Target, a homolog of E. coli HemY from Enterobacteriaceae: MGDRPLLWSTLGQSLMKHGEWQEATLAFRAALKQRPDAYDYAWLADALDRLHQPEEAATMRRDGLMLTLQNNNPPQ

Starting nanobody: EVQLVESGGGLVQAGGSLRLFCAASGFTVGDYDMAWLRQAPGKRREWVALIFSSGYIFYADSVKDRFTISRDNAKNTVSLQMNSLKPEDTAIYFCARATDNTRVLWGQGTQVTVSS

Backbone model:
């Protein structure tokens, strides 16, 4: 669990399905601590919105978008 | 069908201003997260300004308070107003649309050159 970011991400998604927003943020942060991932940033931001923390959610969405833009190159 | 076309680049004196435009076709700009990025010669591409479909806006520290991103849904454009330009702002500027967490639509880029 601790060094398997996919397991943390899957736990977070299950917690989101059950409306456990606070615990979901902990799971997604644990996943992101081990590696950056655009989907986990988006999930974390959704959970933060549910917790009425829209500014932090926007920051997480920024970080996810930056990662997506970094992983894609413009055409030559 | 779906494309982005940048315009408004050119040569400008340091301290001057320039406005870039990004015209979208095949989709509505307000429905997507949009970005301006730039790449200077010999340097890595860096993000400059982001505007989310939600309306949240972010700027890189190097351009904060000098650059303004905006969206015009009626004209289906995203623009970048660049004030107090410096030679270090010289770069090819790209407009981008994030389709989802993994896909990006890019414009062709427009050159901005700031002379001292």
């Amino acid at each position: 669990m601790g060094d398997r970011p996919l397991l943390w991400s899957t736990l977070g998604q299950s917690l989101m399905k059950h409306g456990e927003w606070q615990e979901a943020t902990l799971a997604f942060r644990a996943a992101l601590k081990q590696r950056p991932d655009a989907y986990d940033y988006a999930w974390l931001a959704d959970a933060l919105d549910r917790l009425h923390q829209p500014e932090e959610a926007a920051t997480m969405r920024r970080d996810g978008l930056m990662l997506t833009l970094q992983n894609n190159n413009p055409p030559q | 069908e779906v494309q982005l076309v940048e315009s408004g680049g050119g040569l400008v004196q340091a301290g001057g201003s320039l406005r870039l435009f990004c015209a979208a076709s095949g989709f509505t700009v307000g429905d997507y997260d949009m970005a301006w990025l730039r790449q200077a010669p010999g340097k890595r591409r860096e993000w400059v300004a982001l505007i989310f479909s939600s309306g949240y806006i972010f700027y890189a520290d190097s351009v904060k308070d000098r650059f303004t991103i905006s969206r015009d849904n009626a004209k289906n454009t995203v623009s970048l107003q660049m004030n107090s330009l410096k030679p270090e702002d010289t770069a090819i500027y790209f407009c981008a649309r994030a389709t989802d967490n993994t896909r990006v639509l890019w414009g062709q880029g427009t050159q901005v050159t700031v002379s001292s």

The site is a helical surface, including target A38, Y39 and the stretch from A58 to L69, followed by a loop from N72 to P75. The binder's CDR2 lies along that stretch, CDR3 reaches Y39 and T68, and framework residues meet M66, L69 and the loop. Numbering is sequential along each chain, and all replacements are in the binder. Every structure and outcome here is computed, not measured.

We begin with Y to S at position 56, where the CDR2 tyrosine rests against target A58. What happens to binding?

Prediction: It likely goes down. Serine keeps no steady contact, probably because it is too short to reach.

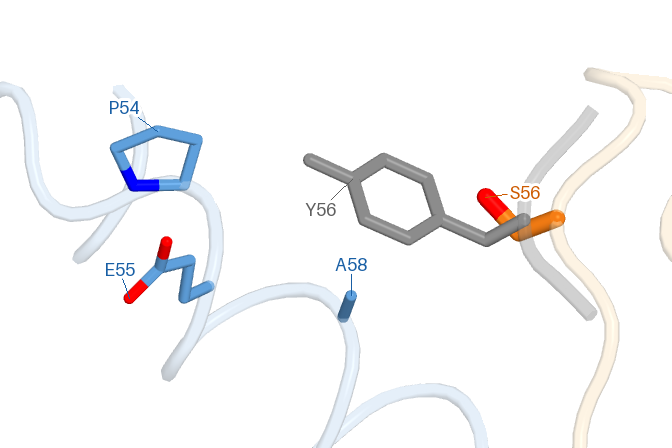
Y to S at position 56 near target P54, E55 and A58, with the old side chain gray, the new one orange and target residues blue. Here and below, any dashes link polar atoms that lie close in one sampled model; the description keeps to bonds found in a majority of the models.

Take N to I at position 101, in CDR3. The asparagine touches target A38 and Y39, and its backbone hydrogen-bonds to T68. True or false: binding changes very little.

Prediction: False; binding improves, and this becomes the running best. Isoleucine keeps those contacts and adds target A42, although binder F58 loses target T59. A nonpolar side chain plausibly suits this patch of alanines and tyrosine.

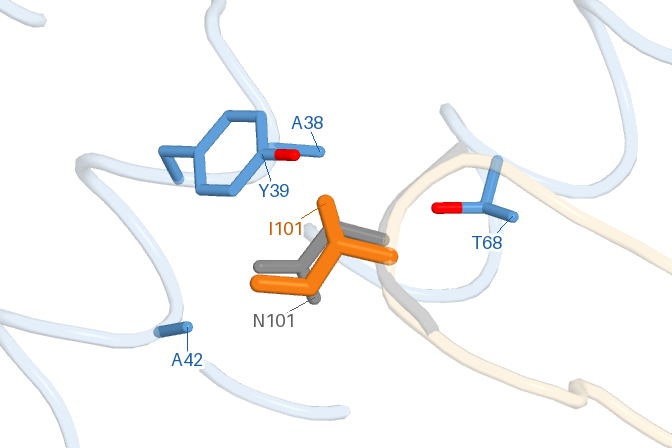
N to I at position 101, with target A38, Y39, A42 and T68.

Now pair D to L at position 33 with D to E at position 100. The aspartates only graze target L65 and T68, respectively. How well does this variant bind?

Prediction: Probably far less well. It has no reliable placement on the target, and such faint original contacts do not explain why.

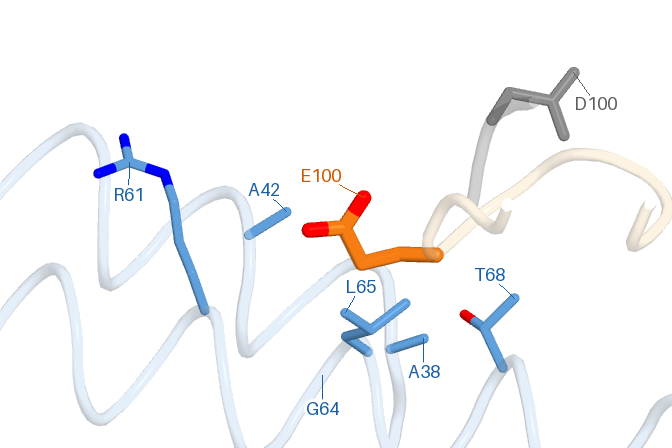
D to E at position 100, laid onto the earlier design's pose, with target A38, A42, R61, G64, L65 and T68.

Consider A to Y at position 35 with Y to R at position 56. The alanine brushes target L69, while the tyrosine touches A58 and hydrogen-bonds to E55. What happens to binding?

Prediction: It likely drops sharply, with no dependable arrangement of the complex. Crowding at 35 or the lost ring at 56 could be responsible.

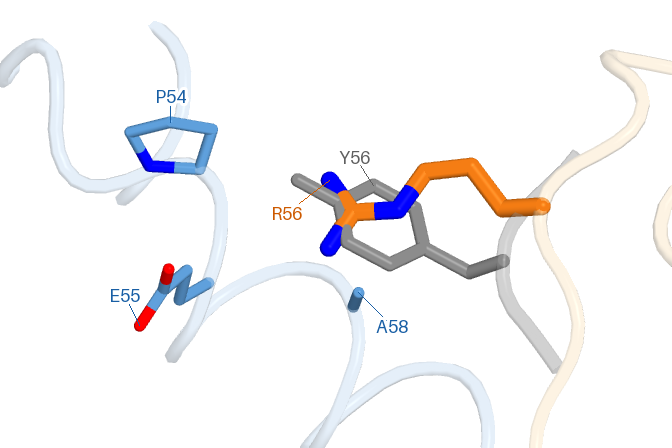
Y to R at position 56, with target P54, E55 and A58.

Next is F to K at position 58, whose ring lies against target A58 and R62. True or false: binding stays close to that of the running best.

Prediction: False; binding deteriorates greatly, and the binder's position becomes uncertain. Lysine gives up a flat nonpolar face and may be repelled by target R62.

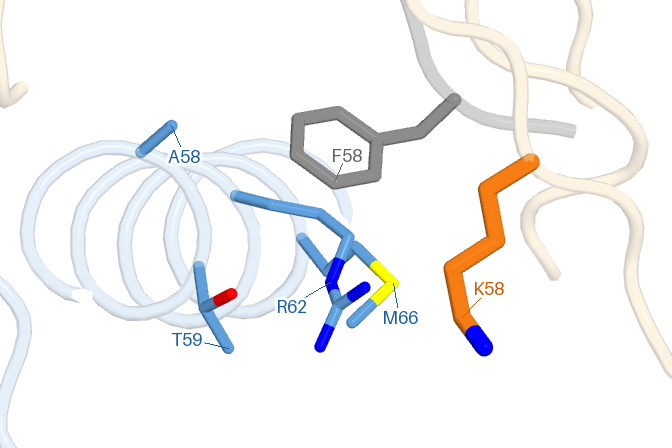
F to K at position 58, with target A58, T59, R62 and M66.

Try L to F at position 50 with F to L at position 52. The leucine touches target L65, and the phenylalanine touches R61, R62 and L65. How well does the binder fare?

Prediction: It probably binds better, and both replacements enter the running best. Binder F50 spans target R62, L65, M66 and L69, while binder L52 meets target A58. Binder D33, Y56 and F58 also gain target L65, P54 and T59, respectively. The ring may cover the hydrophobic helix face better from 50, though neither replacement is tested alone.

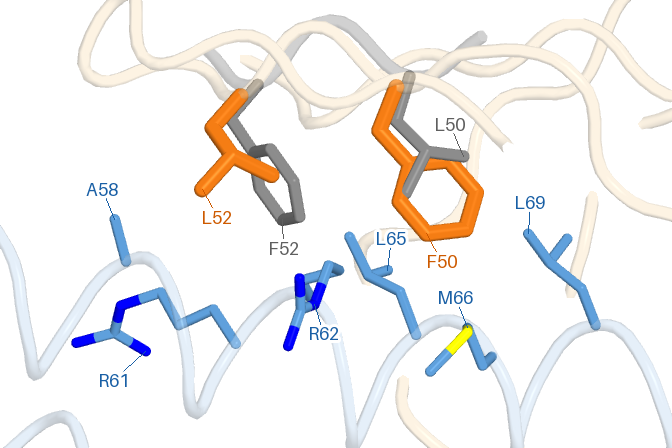
L to F at position 50 and F to L at position 52, with target A58, R61, R62, L65, M66 and L69.

Combine F to E at position 58 with I to Y at position 101. The phenylalanine covers target A58, T59 and R62, and the isoleucine sits against A38, Y39 and A42. What happens to binding?

Prediction: It likely falls steeply, and no convincing complex emerges. Either charge at 58 or extra bulk at 101 could spoil a nonpolar contact.

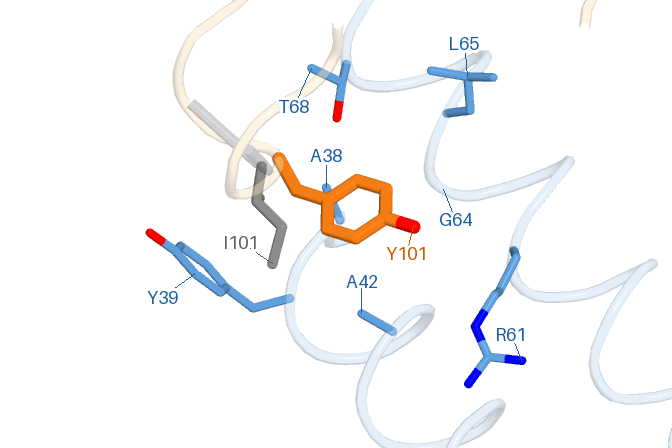
I to Y at position 101, with target A38, Y39, A42, R61, G64, L65 and T68.

Turn to V to N at position 104, where valine nestles against target T68, L69 and N72. True or false: binding hardly changes.

Prediction: False; binding weakens. Asparagine retains only L69. Binder I101 trades its backbone hydrogen bond to target T68 for simple contact, and binder W106 loses packing against target N73. A compact nonpolar group may help seat CDR3.

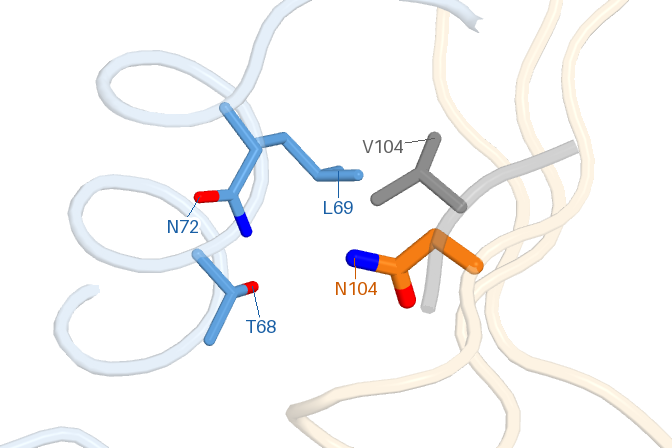
V to N at position 104, with target T68, L69 and N72.

F to Y at position 58 adds a hydroxyl to the ring lying on target A58, T59 and R62. How well does this variant bind?

Prediction: Probably less well. Tyrosine keeps target A58 and R62 and swaps packing against T59 for a hydrogen bond to its backbone, while binder D33 loses target L65. The bond may not repay the cost of taking a hydroxyl out of water.

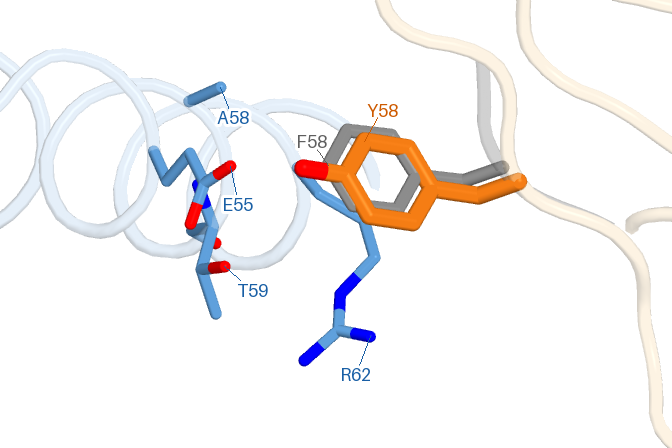
F to Y at position 58, with target E55, A58, T59 and R62.

Now take L to A at position 52 with T to F at position 102. The leucine touches target A58, and the threonine touches Y39. What happens to binding?

Prediction: It likely goes down a long way. Alanine scarcely reaches target A58, phenylalanine still meets Y39, and the binder shifts. Despite some new contacts elsewhere, binder R45 loses its hydrogen bonds to target N73 and the L69 backbone. Either size change might cause the shift.

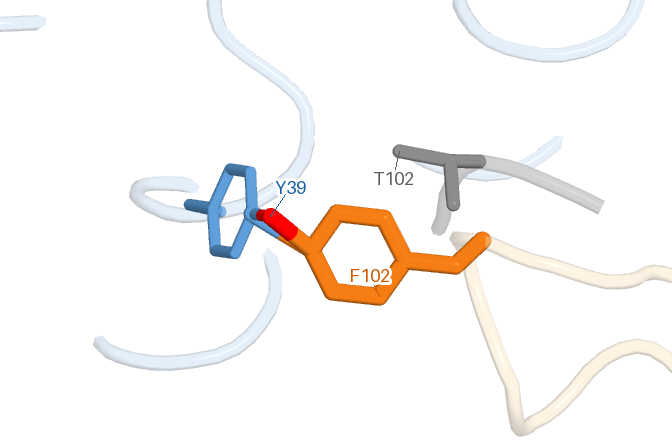
T to F at position 102, with target Y39.

Consider Y to T at position 56, where the ring now spans target P54, E55 and A58. True or false: this makes little difference to binding.

Prediction: False; binding suffers badly. Threonine only skims A58, suggesting, as serine does, that a short side chain cannot cover this patch.

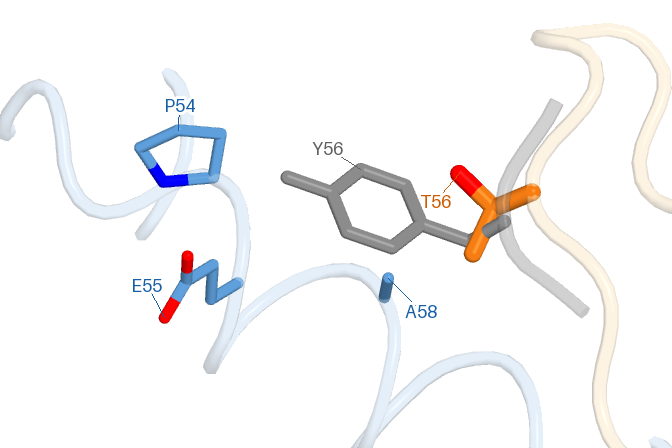
Y to T at position 56, with target P54, E55 and A58.

Pair F to L at position 50 with A to L at position 96. The phenylalanine covers target R62, L65, M66 and L69, and the alanine just brushes L69. How well does the result bind?

Prediction: Probably less well. Binder L96 reaches target L69, but binder L50 keeps only R62 and L65. Binder W106 and R45 also lose their hold on target L69. Lost ring coverage or crowding from 96 could explain it.

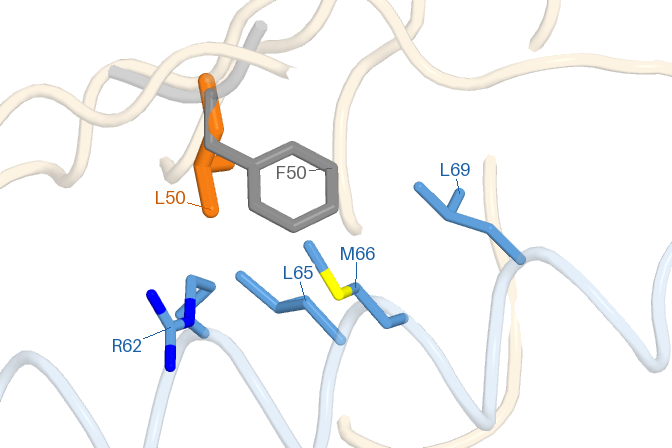
F to L at position 50, with target R62, L65, M66 and L69.

Next comes A to K at position 98, a CDR3 alanine at the edge of contact with target L65. What happens to binding?

Prediction: It likely goes up, and K98 joins the running best. Lysine lies against target L65, while binder D33 loses that contact. Its long hydrocarbon stem probably covers the leucine, leaving the charged tip in water.

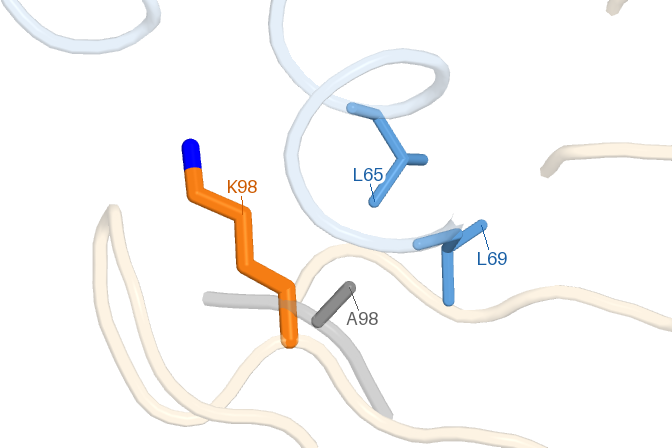
A to K at position 98, with target L65 and L69.

Try L to N at position 52 with V to E at position 104. The leucine meets target A58, and the valine meets T68, L69 and N72. True or false: binding is much the same.

Prediction: False; binding deteriorates severely, with no trustworthy placement. Both replacements put polar groups at nonpolar contacts, so either may contribute.

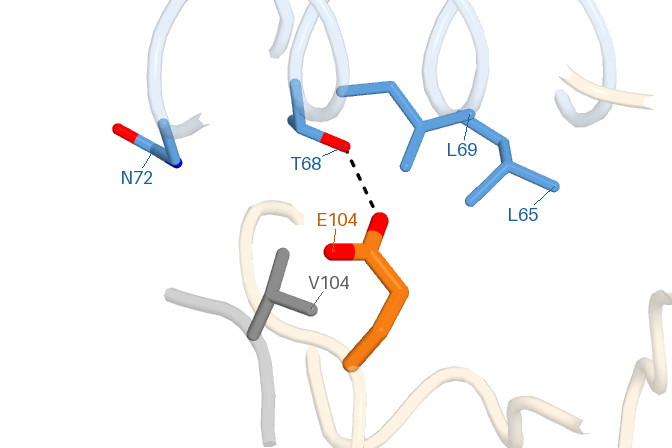
V to E at position 104, with target L65, T68, L69 and N72.

Y to F at position 56 removes the hydroxyl from the ring over target P54, E55 and A58. How well does this variant bind?

Prediction: Probably about as well as before, and the running best keeps tyrosine. Phenylalanine makes the same contacts, suggesting that the ring matters more than the hydroxyl.

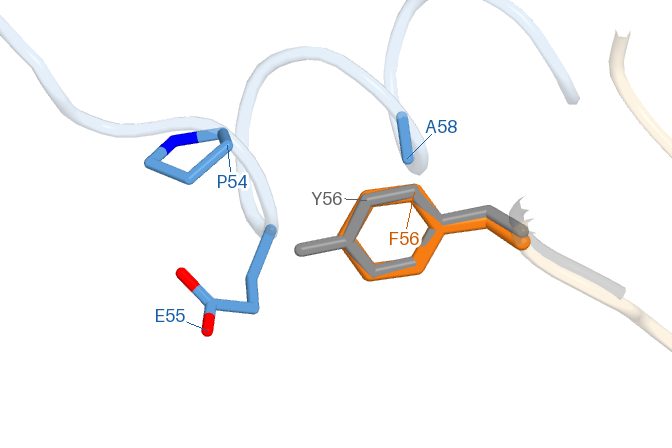
Y to F at position 56, with target P54, E55 and A58.

Combine F to Y at position 58 with V to F at position 104. The old residues touch target A58, T59 and R62, and target T68, L69 and N72, respectively. What happens to binding?

Prediction: It likely plunges. Binder Y58 retains only target A58, binder F104 trades target N72 for L65, and binder W106 loses its hydrogen bond to the target N73 backbone. Tyrosine alone is already unfavorable, and bulk at 104 may add to the damage.

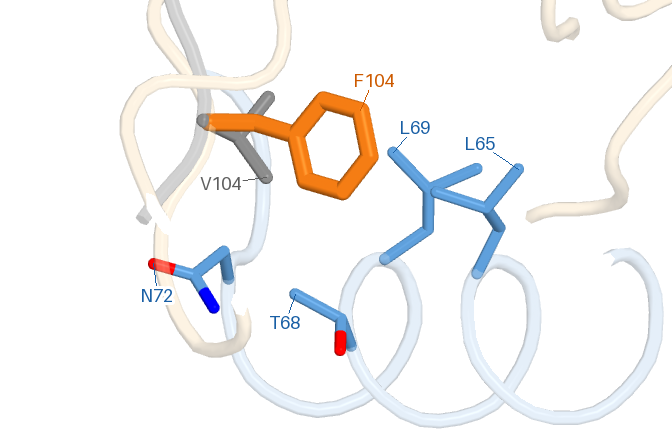
V to F at position 104, with target L65, T68, L69 and N72.

Take T to S at position 102. Threonine touches target Y39, and its backbone hydrogen-bonds to N72. True or false: binding changes very little.

Prediction: True, and the running best keeps threonine. Serine loses Y39 but preserves the backbone bond, so that side-chain contact seems dispensable.

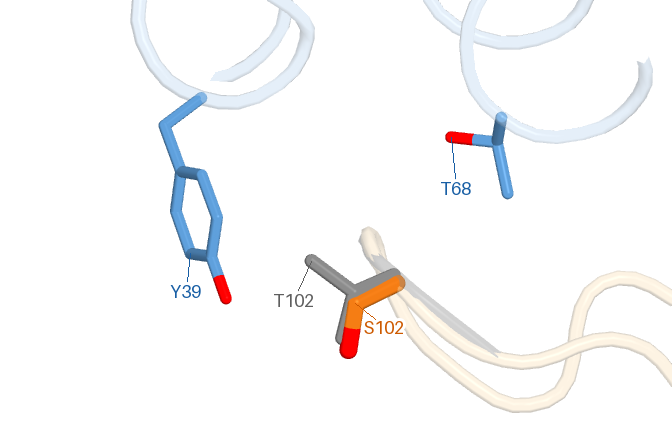
T to S at position 102, with target Y39 and T68.

The best design overall carries F50, L52, K98 and I101, and is predicted to bind far better than the starting nanobody.

Final sequence: EVQLVESGGGLVQAGGSLRLFCAASGFTVGDYDMAWLRQAPGKRREWVAFILSSGYIFYADSVKDRFTISRDNAKNTVSLQMNSLKPEDTAIYFCARKTDITRVLWGQGTQVTVSS

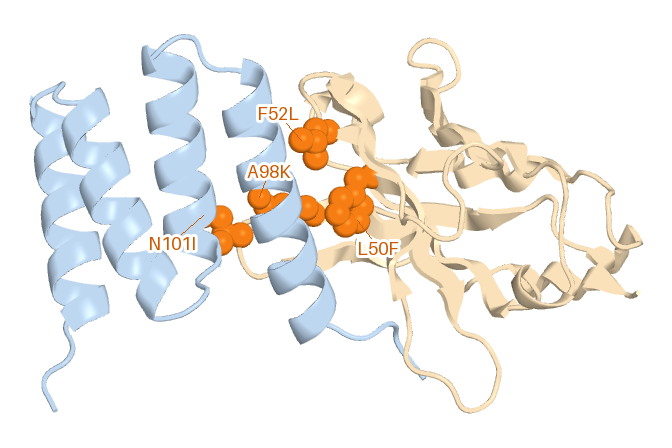
The final complex, with the target pale blue, the binder pale orange and side chains that differ from the start as orange spheres.

So what does this target want? The predictions favor nonpolar coverage of its helices. In CDR2, that means phenylalanine at 50, paired with leucine at 52, over target L65, M66 and L69, an aromatic ring at 56, and phenylalanine at 58 beside target R62. In CDR3, they favor lysine at 98 against target L65, isoleucine at 101 against target A38, Y39 and A42, and valine at 104, with threonine or serine at 102. Framework L37, R45, W47, F94 and W106, never varied here, hold target M66, L69 and the loop in the final model.

The predictions argue against short side chains at 56, lysine or an added hydroxyl at 58, and asparagine at 104. They also warrant caution about replacements that accompany lost hydrogen bonds from binder R45, I101 or W106, even when new contacts appear elsewhere.